# Minibinder against a peptidase from Sandarakinorhabdus

The target is a peptidase from Sandarakinorhabdus, possibly one domain of it.

Target sequence: MKLQISSSLHQNLLDWAAASPATEICGLLVGRGNCVERLVPARNVAPDPARSFEIDPASLLGVHREVRANGQQVIGHWHSHPNGRAEPSARDAARALDNGQIWLILAGGGATAWQARSSGAGPARFEAVTLELC

Starting minibinder sequence: MTIEKAREFVRKLREEMADFPEYIEIAKKKMEKVLQATDDDEAERAMEEVIEEYAKNGVLPNLPQGAMDVLVEFMEAVEESR

Modelled complex:
Amino acid sequence: MKLQISSSLHQNLLDWAAASPATEICGLLVGRGNCVERLVPARNVAPDPARSFEIDPASLLGVHREVRANGQQVIGHWHSHPNGRAEPSARDAARALDNGQIWLILAGGGATAWQARSSGAGPARFEAVTLELC
Amino acid sequence: MTIEKAREFVRKLREEMADFPEYIEIAKKKMEKVLQATDDDEAERAMEEVIEEYAKNGVLPNLPQGAMDVLVEFMEAVEESR
Repeated sequence: MKLQISSSLHQNLLDWAAASPATEICGLLVGRGNCVERLVPARNVAPDPARSFEIDPASLLGVHREVRANGQQVIGHWHSHPNGRAEPSARDAARALDNGQIWLILAGGGATAWQARSSGAGPARFEAVTLELC
Repeated sequence: MTIEKAREFVRKLREEMADFPEYIEIAKKKMEKVLQATDDDEAERAMEEVIEEYAKNGVLPNLPQGAMDVLVEFMEAVEESR
């Protein structure tokens, strides 16, 4: 599977992550199929934003409502790892479902894409998704 | 929002998450508050607490699409009743 994102949207994510080196930033990936058409930044409302993220619930549900009206989809979400680790954390794995959504992680000046897969007997495990710049 | 409508949202939410019983468990107590509510305001507040429970456990963005649709419908119903 491939996730398609324009070079300009990709660079915006990297710039935003670099601008917030001490806290996790987050938001939504909106588009059609596997093609990101729009980034929706959201406020991180986690109690400890240096080490965790929680997308503002009103914004999250509002975007889902909006895309229902305009024929787009929430493809997944993005967040940054200030600690520089490109892989999903144990916390990410504990919260993930095998529901087809993309997890896009910003770390170390780069971006990596992931999907959670059911392991049948334990927490989901993440498979790498090819990120294609276009 | 009426008690009857709020209970319908809980039933739909459980249906959409039938394959993910761990997620039902996260908000189980709040869902029971909806089912046991004795007036409309209590039922509406308990349903808002279901959303809050998913959010504080960090799983709200990861809910299955069908469950997200139920939550969007709930928000729309609340807005229309005001």

All structures below, and every rise, fall or standstill in affinity, are computed estimates, not measurements.

## L60R with L63K

Both edits fall in the loop before the binder's helix 4. In the parent, the binder's Leu60 sits against the target's Pro57 and Leu60, while its Leu63 only grazes the target's Leu97, Asn99 and Gln101. Predicted affinity is much lower, and the parent stays. Neither new side chain is placed reliably in the model. A likely reason is that Arg60 brings charge to an apolar patch.

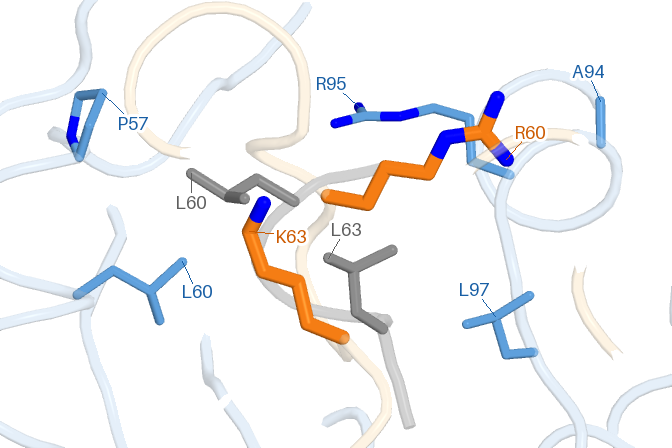
L60R and L63K, old side chains gray and new ones orange, with the target's Pro57, Leu60, Ala94, Arg95 and Leu97 in blue. These views use one predicted model apiece and draw its polar contacts as dashes; the text counts only contacts that most of the models share.

## Q65T with E76Y

Both positions are on helix 4. The binder's Gln65 has slight contact with the target's His64, and its Glu76 lies along the target's Arg65 and forms a salt bridge with it. With both edits, predicted affinity is much lower, so the parent is kept. Thr65 has no steady partner. Tyr76 still covers Arg65 and hydrogen-bonds to it, but it is neutral, and the lost charge pairing probably hurts.

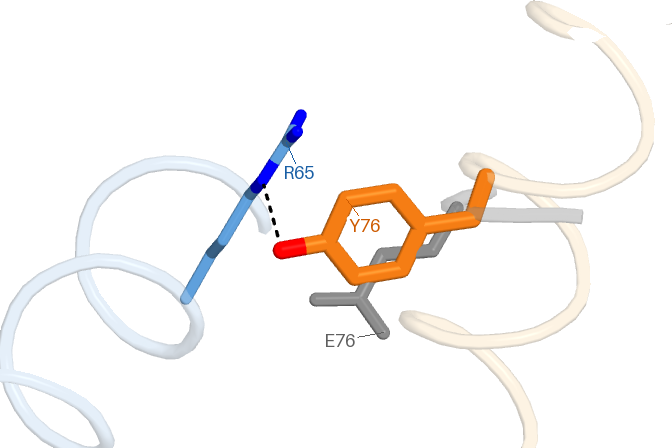
E76Y beside the target's Arg65.

## Y23H with L63D

On helix 2, the binder's Tyr23 hydrogen-bonds through its side chain to the backbone of the target's Arg95 and rests on Leu97. Leu63, in the loop, has only light contacts with Leu97, Asn99 and Gln101. This variant's predicted affinity is much lower, and the parent is unchanged. Neither replacement has a dependable position, so the contacts don't explain the drop. A charged Asp63 close to Leu97 may be part of it.

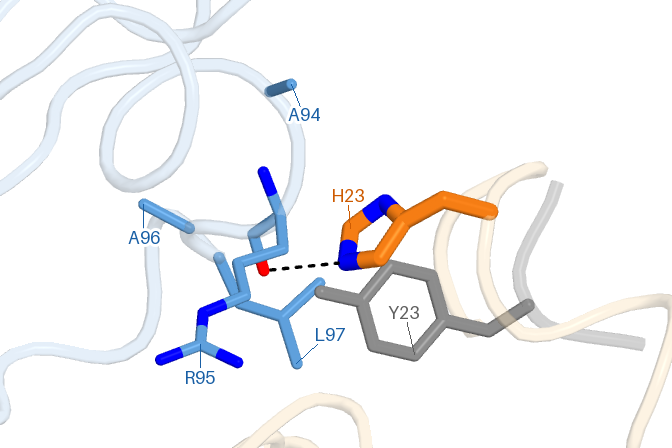
Y23H near the target's Ala94, Arg95, Ala96 and Leu97.

## N62K with Q65F

The binder's Asn62, in the loop, is well connected: its side chain hydrogen-bonds to the backbone of the target's Arg95, its own backbone bonds to Asn99, and it sits against Trp103. Gln65, on helix 4, lightly meets His64. Predicted affinity is much lower once both change, and the parent holds. The model settles on no clear position for Lys62 or Phe65. Lys62 would add positive charge near Arg95, which is a plausible problem.

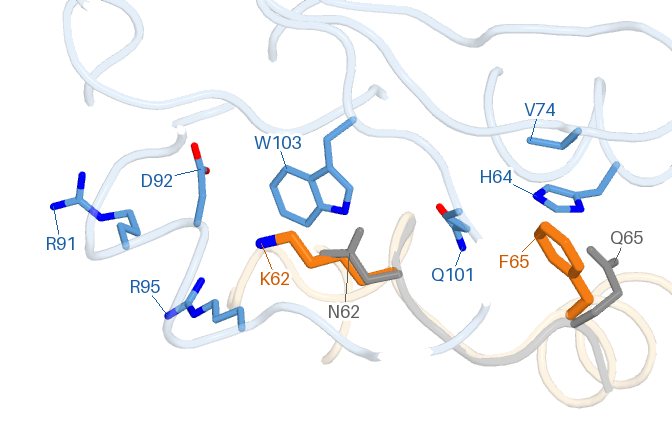
N62K and Q65F, with the target's His64, Val74, Arg91, Asp92, Arg95, Gln101 and Trp103.

## N57K with L63V

The binder's Asn57, on helix 3, just reaches the target's Arg95, and Leu63 skims Leu97, Asn99 and Gln101. Predicted affinity is lower, though not drastically, and the parent remains. Lys57 keeps the slight contact with Arg95, Val63 no longer reaches Gln101, and the binder's Asn62 loses its side-chain hydrogen bond to the backbone of Arg95. Like charges at Lys57 and Arg95 may contribute.

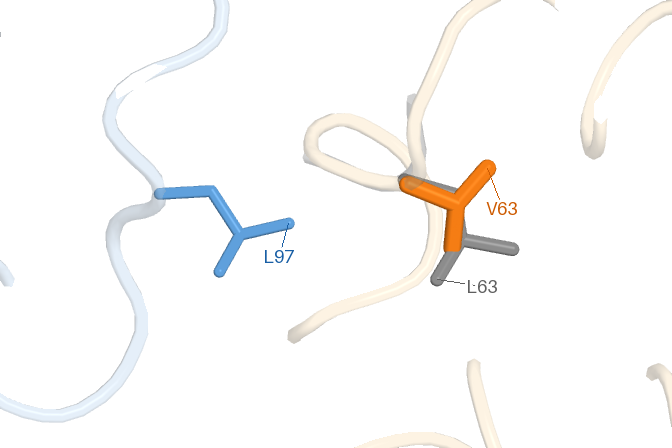
L63V beside the target's Leu97.

## I51L with E76K

The binder's Ile51, on helix 3, rests against the target's Leu61. Glu76, on helix 4, pairs with Arg65. The pair of edits leaves predicted affinity much lower, and the parent is retained. Leu51 keeps the contact with Leu61, and the binder's Glu73 gains a salt bridge to Arg68. Lys76, however, now lies against Arg65 with the same charge, which probably costs more than the new bridge returns.

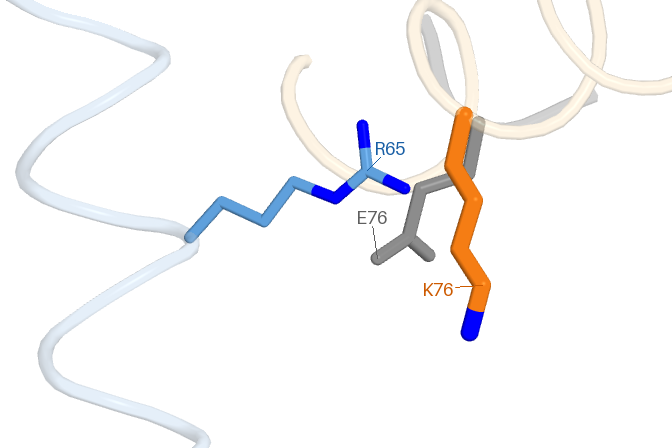
E76K beside the target's Arg65.

## F20M with L63K

Phe20, in a binder loop, covers the target's Leu97, which Leu63 also brushes, along with Asn99 and Gln101. Predicted affinity is much lower with Met20 and Lys63 together, so neither is carried forward. The model is unsure where either side chain goes. Met20 lacks the aromatic ring that covers Leu97, a possible loss, but Lys63 could matter as much.

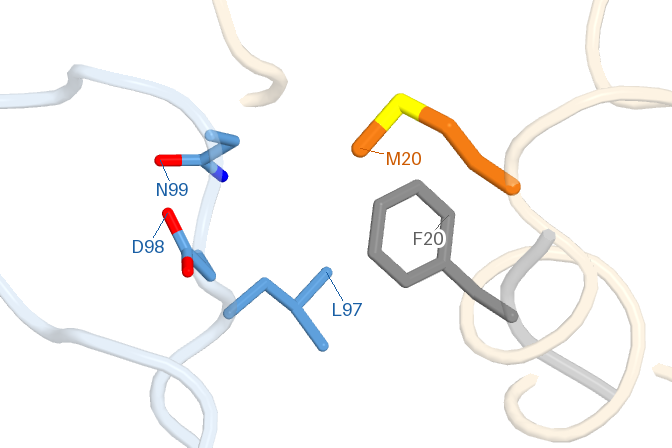
F20M near the target's Leu97, Asp98 and Asn99.

## I51Y with E76Y

Here the helix 3 residue that meets the target's Leu61 and the helix 4 residue that pairs with Arg65 both become tyrosine. Predicted affinity is much lower, and the parent stands. Neither tyrosine settles into a trustworthy position. As a neutral residue, Tyr76 cannot replace the salt bridge to Arg65, which may explain part of the fall; the share due to Tyr51 is unknown.

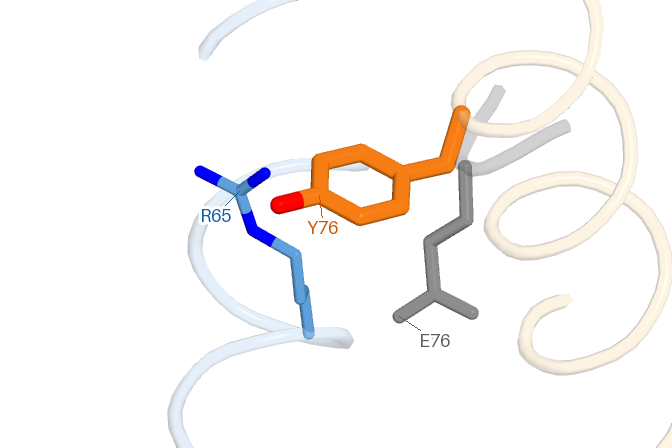
E76Y, from the pair I51Y and E76Y, beside the target's Arg65.

## Y23A with A55R

Tyr23, on helix 2, hydrogen-bonds to the backbone of the target's Arg95 and rests on Leu97. Ala55, on helix 3, makes only light contact with Glu54 and Pro57. Predicted affinity is higher, and this variant becomes the parent, carrying both Ala23 and Arg55.

Arg55 forms a salt bridge with Glu54 and lies against Pro57, while Ala23 keeps only a trace of contact with Leu97. Phe20 extends to Asp98 and Asn99, and the binder's Glu22 reaches Leu97. In exchange, Ile51 leaves Leu61, Val59 leaves Arg95 and Pro64 loosens from Leu97. The opposite charges of Arg55 and Glu54 are a likely source of the gain, though the edits are not separated.

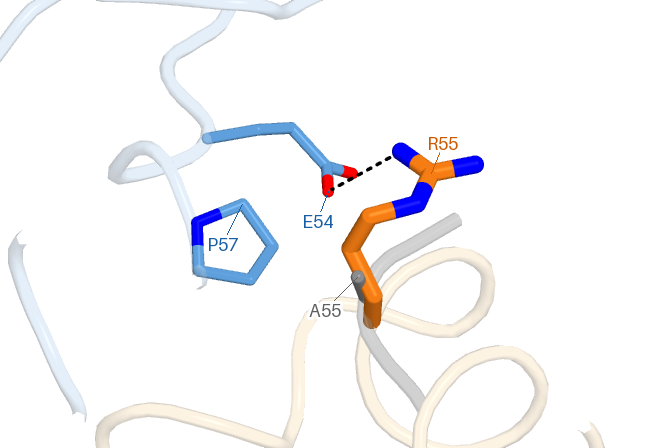
A55R with the target's Glu54 and Pro57.

## N62R with L63F

In the current parent, Asn62 also hydrogen-bonds to the target's His77, in addition to its bonds with the Arg95 backbone and Asn99 and its contact with Trp103. Leu63 still makes only faint contacts. Predicted affinity is much lower, and the parent does not change. Both new side chains lack a reliable placement. Arg62, like Lys62 before it, adds positive charge near Arg95, a plausible penalty.

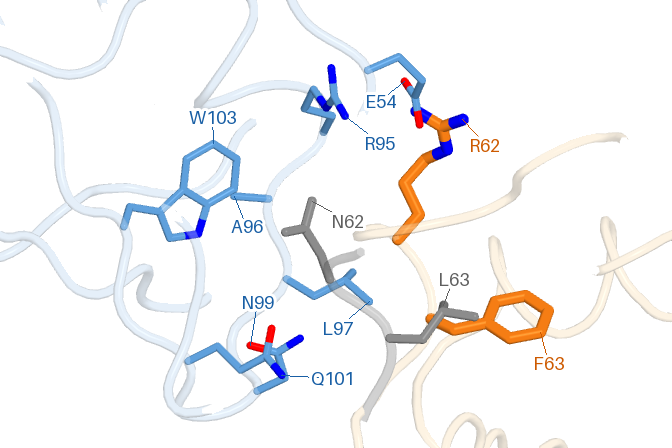
N62R and L63F, with the target's Glu54, Arg95, Ala96, Leu97, Asn99, Gln101 and Trp103.

## K56R with N62L

The binder's Lys56, on helix 3, lightly contacts the target's Glu54. Asn62 has the hydrogen bonds described above. Predicted affinity is essentially unchanged, and the parent is kept.

Arg56 behaves much like Lys56. Leu62 gives up the side-chain hydrogen bonds to His77 and the Arg95 backbone, but it lies against Arg95 and Trp103 and keeps its backbone bond to Asn99. The binder's Gly58 also gains a backbone hydrogen bond to Arg95. Apolar contact perhaps offsets the lost polar bonds.

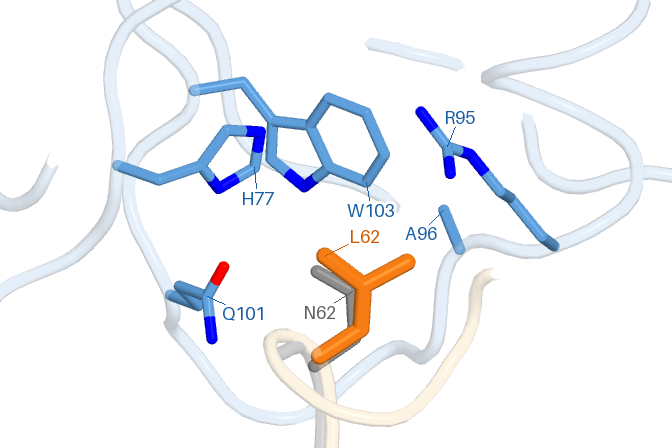
N62L near the target's His77, Arg95, Ala96, Gln101 and Trp103.

## M68I with E73D

Both residues are on helix 4. The binder's Met68 touches the target's Leu60 and His64, and its Glu73 forms a salt bridge with Arg68. Predicted affinity is higher, and the variant becomes the parent, with Ile68 and Asp73 added.

Ile68 keeps His64 but not Leu60, and Asp73 keeps the bridge to Arg68. Elsewhere, Ile51 meets Pro57, Arg55 extends to Val45, and the backbone of Asn57 hydrogen-bonds to Arg95, while Val72 loses His64. Both edits preserve the character of the side chain, apolar or acidic; the gain may come from the contacts that form around them.

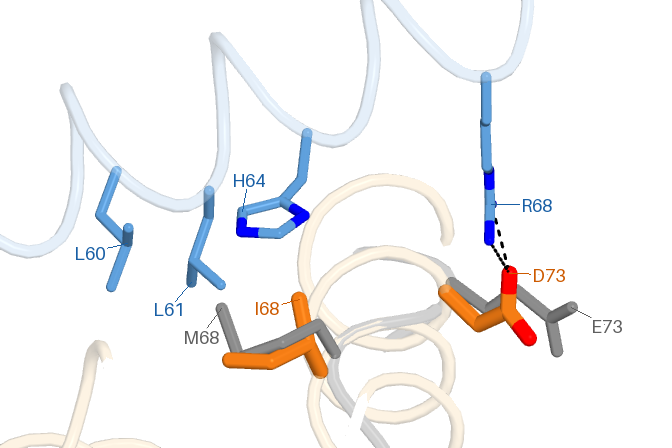
M68I and E73D with the target's Leu60, Leu61, His64 and Arg68.

## R55L with E79L

Arg55 bridges to the target's Glu54 and covers Val45 and Pro57. The binder's Glu79, on helix 4, forms a salt bridge with Arg65. Predicted affinity is much lower when both become leucine, and the parent persists. Leu55 retains only Pro57, and Leu79 scarcely meets Arg65. Contacts from Ile51 to Pro57, Asn57 to Arg95 and Pro61 to His77 also go, while the backbone of Asp69 gains a hydrogen bond to Arg68. Losing two salt bridges is the likely cause.

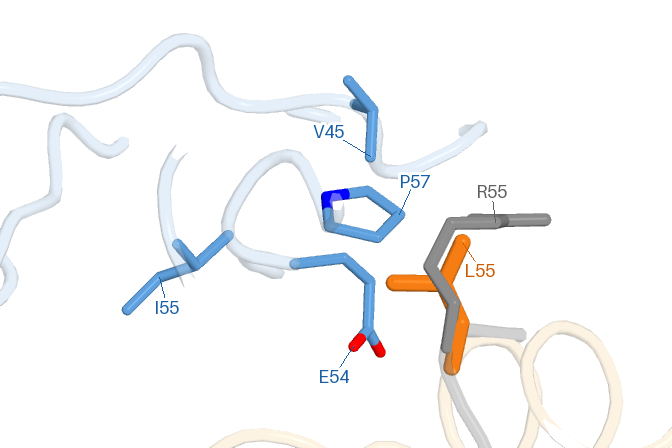
R55L with the target's Val45, Glu54, Ile55 and Pro57.

## P64L with E76N

The binder's Pro64, in the loop, has light contact with the target's Leu97 and Asn99. Glu76 now forms salt bridges with both Arg65 and Arg68. Predicted affinity is much lower, and the parent is untouched. Neither new side chain can be located with confidence. Asn76 is polar but uncharged, so it cannot form those bridges, a probable part of the loss.

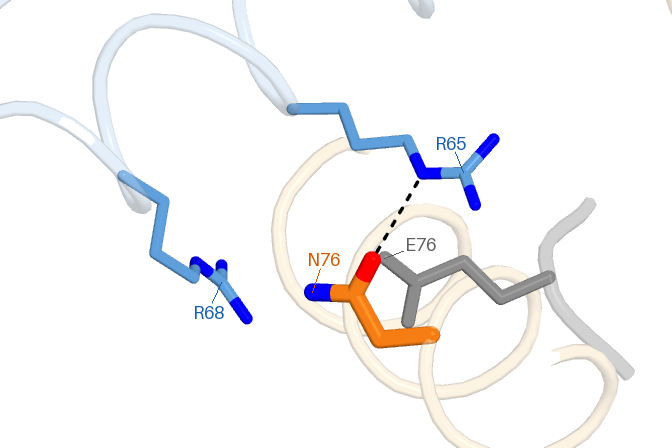
E76N with the target's Arg65 and Arg68.

## P61E with L63H

The binder's Pro61 sits in the loop against the target's Ile55, Leu60 and His77, with a backbone hydrogen bond to Gln101. Leu63 brushes Leu97 and Asn99. Predicted affinity is much lower, and the parent stays in place.

Glu61 contacts Phe53 and Ile55 and hydrogen-bonds to the Ile55 backbone, but loses Leu60, His77 and Gln101. His63 still has only weak contacts. Asn62 swaps its bond to His77 for one to the Leu97 backbone, and the Asn57 backbone bond to Arg95 disappears. A charged Glu61 probably suits this largely apolar patch poorly.

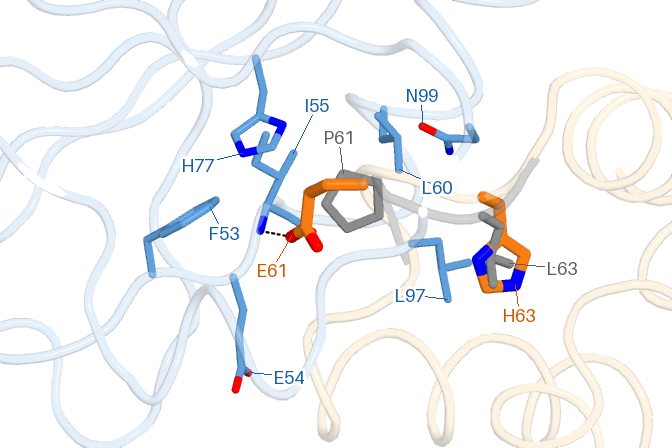
P61E and L63H with the target's Phe53, Glu54, Ile55, Leu60, His77, Leu97 and Asn99.

## I68T with E76Q

Ile68 lies against the target's His64, and Glu76 bridges to Arg65 and Arg68. With Thr68 and Gln76, predicted affinity is much lower, and the parent is retained. Thr68 still meets His64 and Gln76 still covers Arg65, but both salt bridges are gone. The Leu63 backbone gains a bond to Gln101, while contacts from Ile51 to Pro57, Arg55 to Val45 and Asn57 to Arg95 are lost. The missing charge at position 76 is a likely factor.

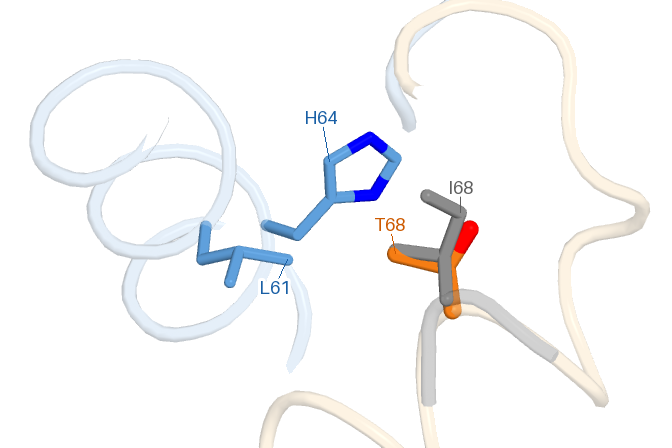
I68T with the target's Leu61 and His64.

## F20R with V59A

Phe20 covers the target's Leu97, Asp98 and Asn99, and the binder's Val59, in the loop after helix 3, sits against Arg95. Predicted affinity is lower, and the parent remains. Arg20 hydrogen-bonds to the Asp98 backbone but gives up the broad contact, and Ala59 hardly meets Arg95. Asn62 gains Leu97, whereas Glu22 loses it and the Pro61 backbone loses Gln101. Less apolar surface at both positions probably weakens the fit.

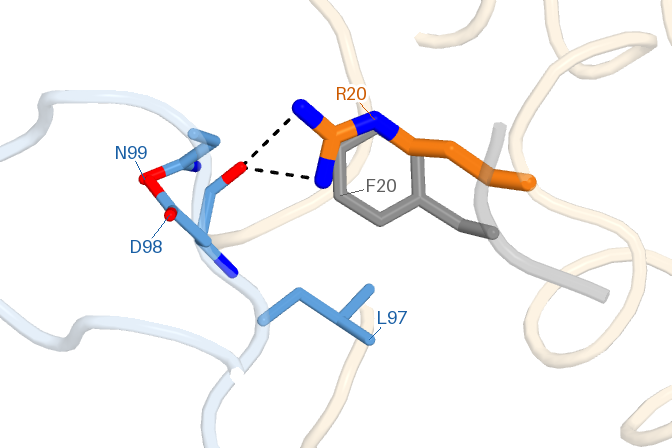
F20R with the target's Leu97, Asp98 and Asn99.

## L60F with E76D

The binder's Leu60 rests on the target's Pro57 and Leu60, and Glu76 pairs with Arg65 and Arg68. Predicted affinity is much lower, and the parent is kept. Phe60 even adds Leu61 to its contacts, but Asp76 holds only the bridge to Arg65. Backbone bonds from Asn57 to Arg95 and Pro61 to Gln101 are lost, and Gly58 gains one to Arg95; Asn62 trades His77 for the Leu97 backbone. Asp is shorter than Glu, which may explain the lost reach to Arg68.

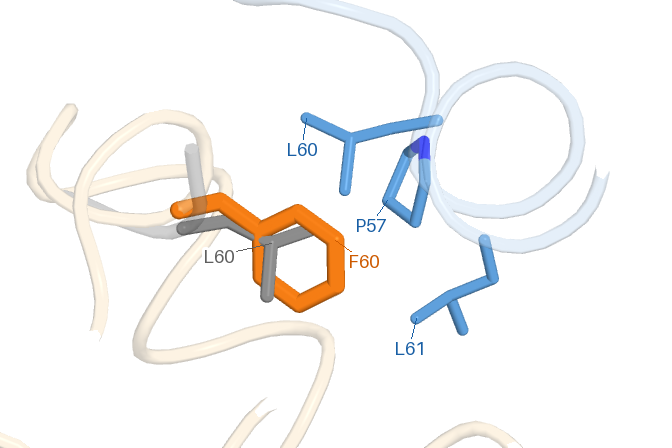
L60F with the target's Pro57, Leu60 and Leu61.

## The best design

The best design carries Y23A, A55R, M68I and E73D, and its predicted affinity is much higher than that of the starting minibinder.

Final minibinder sequence: MTIEKAREFVRKLREEMADFPEAIEIAKKKMEKVLQATDDDEAERAMEEVIEEYRKNGVLPNLPQGAIDVLVDFMEAVEESR

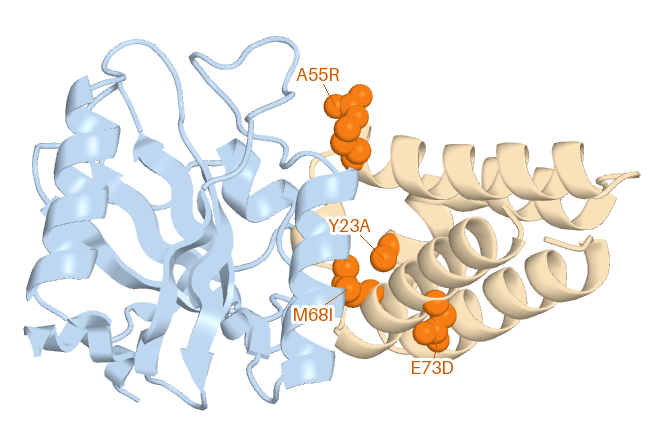
The whole final complex, target pale blue and binder pale orange, with side chains that differ from the start shown as orange spheres.

## What this target wants from a binder

The predictions favor acidic side chains on helix 4 facing the target's Arg65 and Arg68. Glu76 is the clearest case: Tyr, Lys, Asn, Gln and Asp there all accompany large losses, though always beside a second edit. Asp works at position 73, and Glu79 is best kept.

On helix 3, the predictions favor a positive residue at 55 to meet Glu54. Arg arrives with a gain, and its replacement by Leu comes with a large loss, but both results involve partner edits.

Apolar residues suit the loops: Phe20 over Leu97, and Leu60 and Pro61 around Pro57, Ile55 and Leu60 of the target. Position 68 accepts Ile. At position 62, Asn and Leu look equally acceptable, while Lys and Arg appear only in poor variants, so added positive charge near Arg95 is best avoided. No change at Leu63 accompanies a gain, but none is tested alone; keeping Leu is the cautious choice.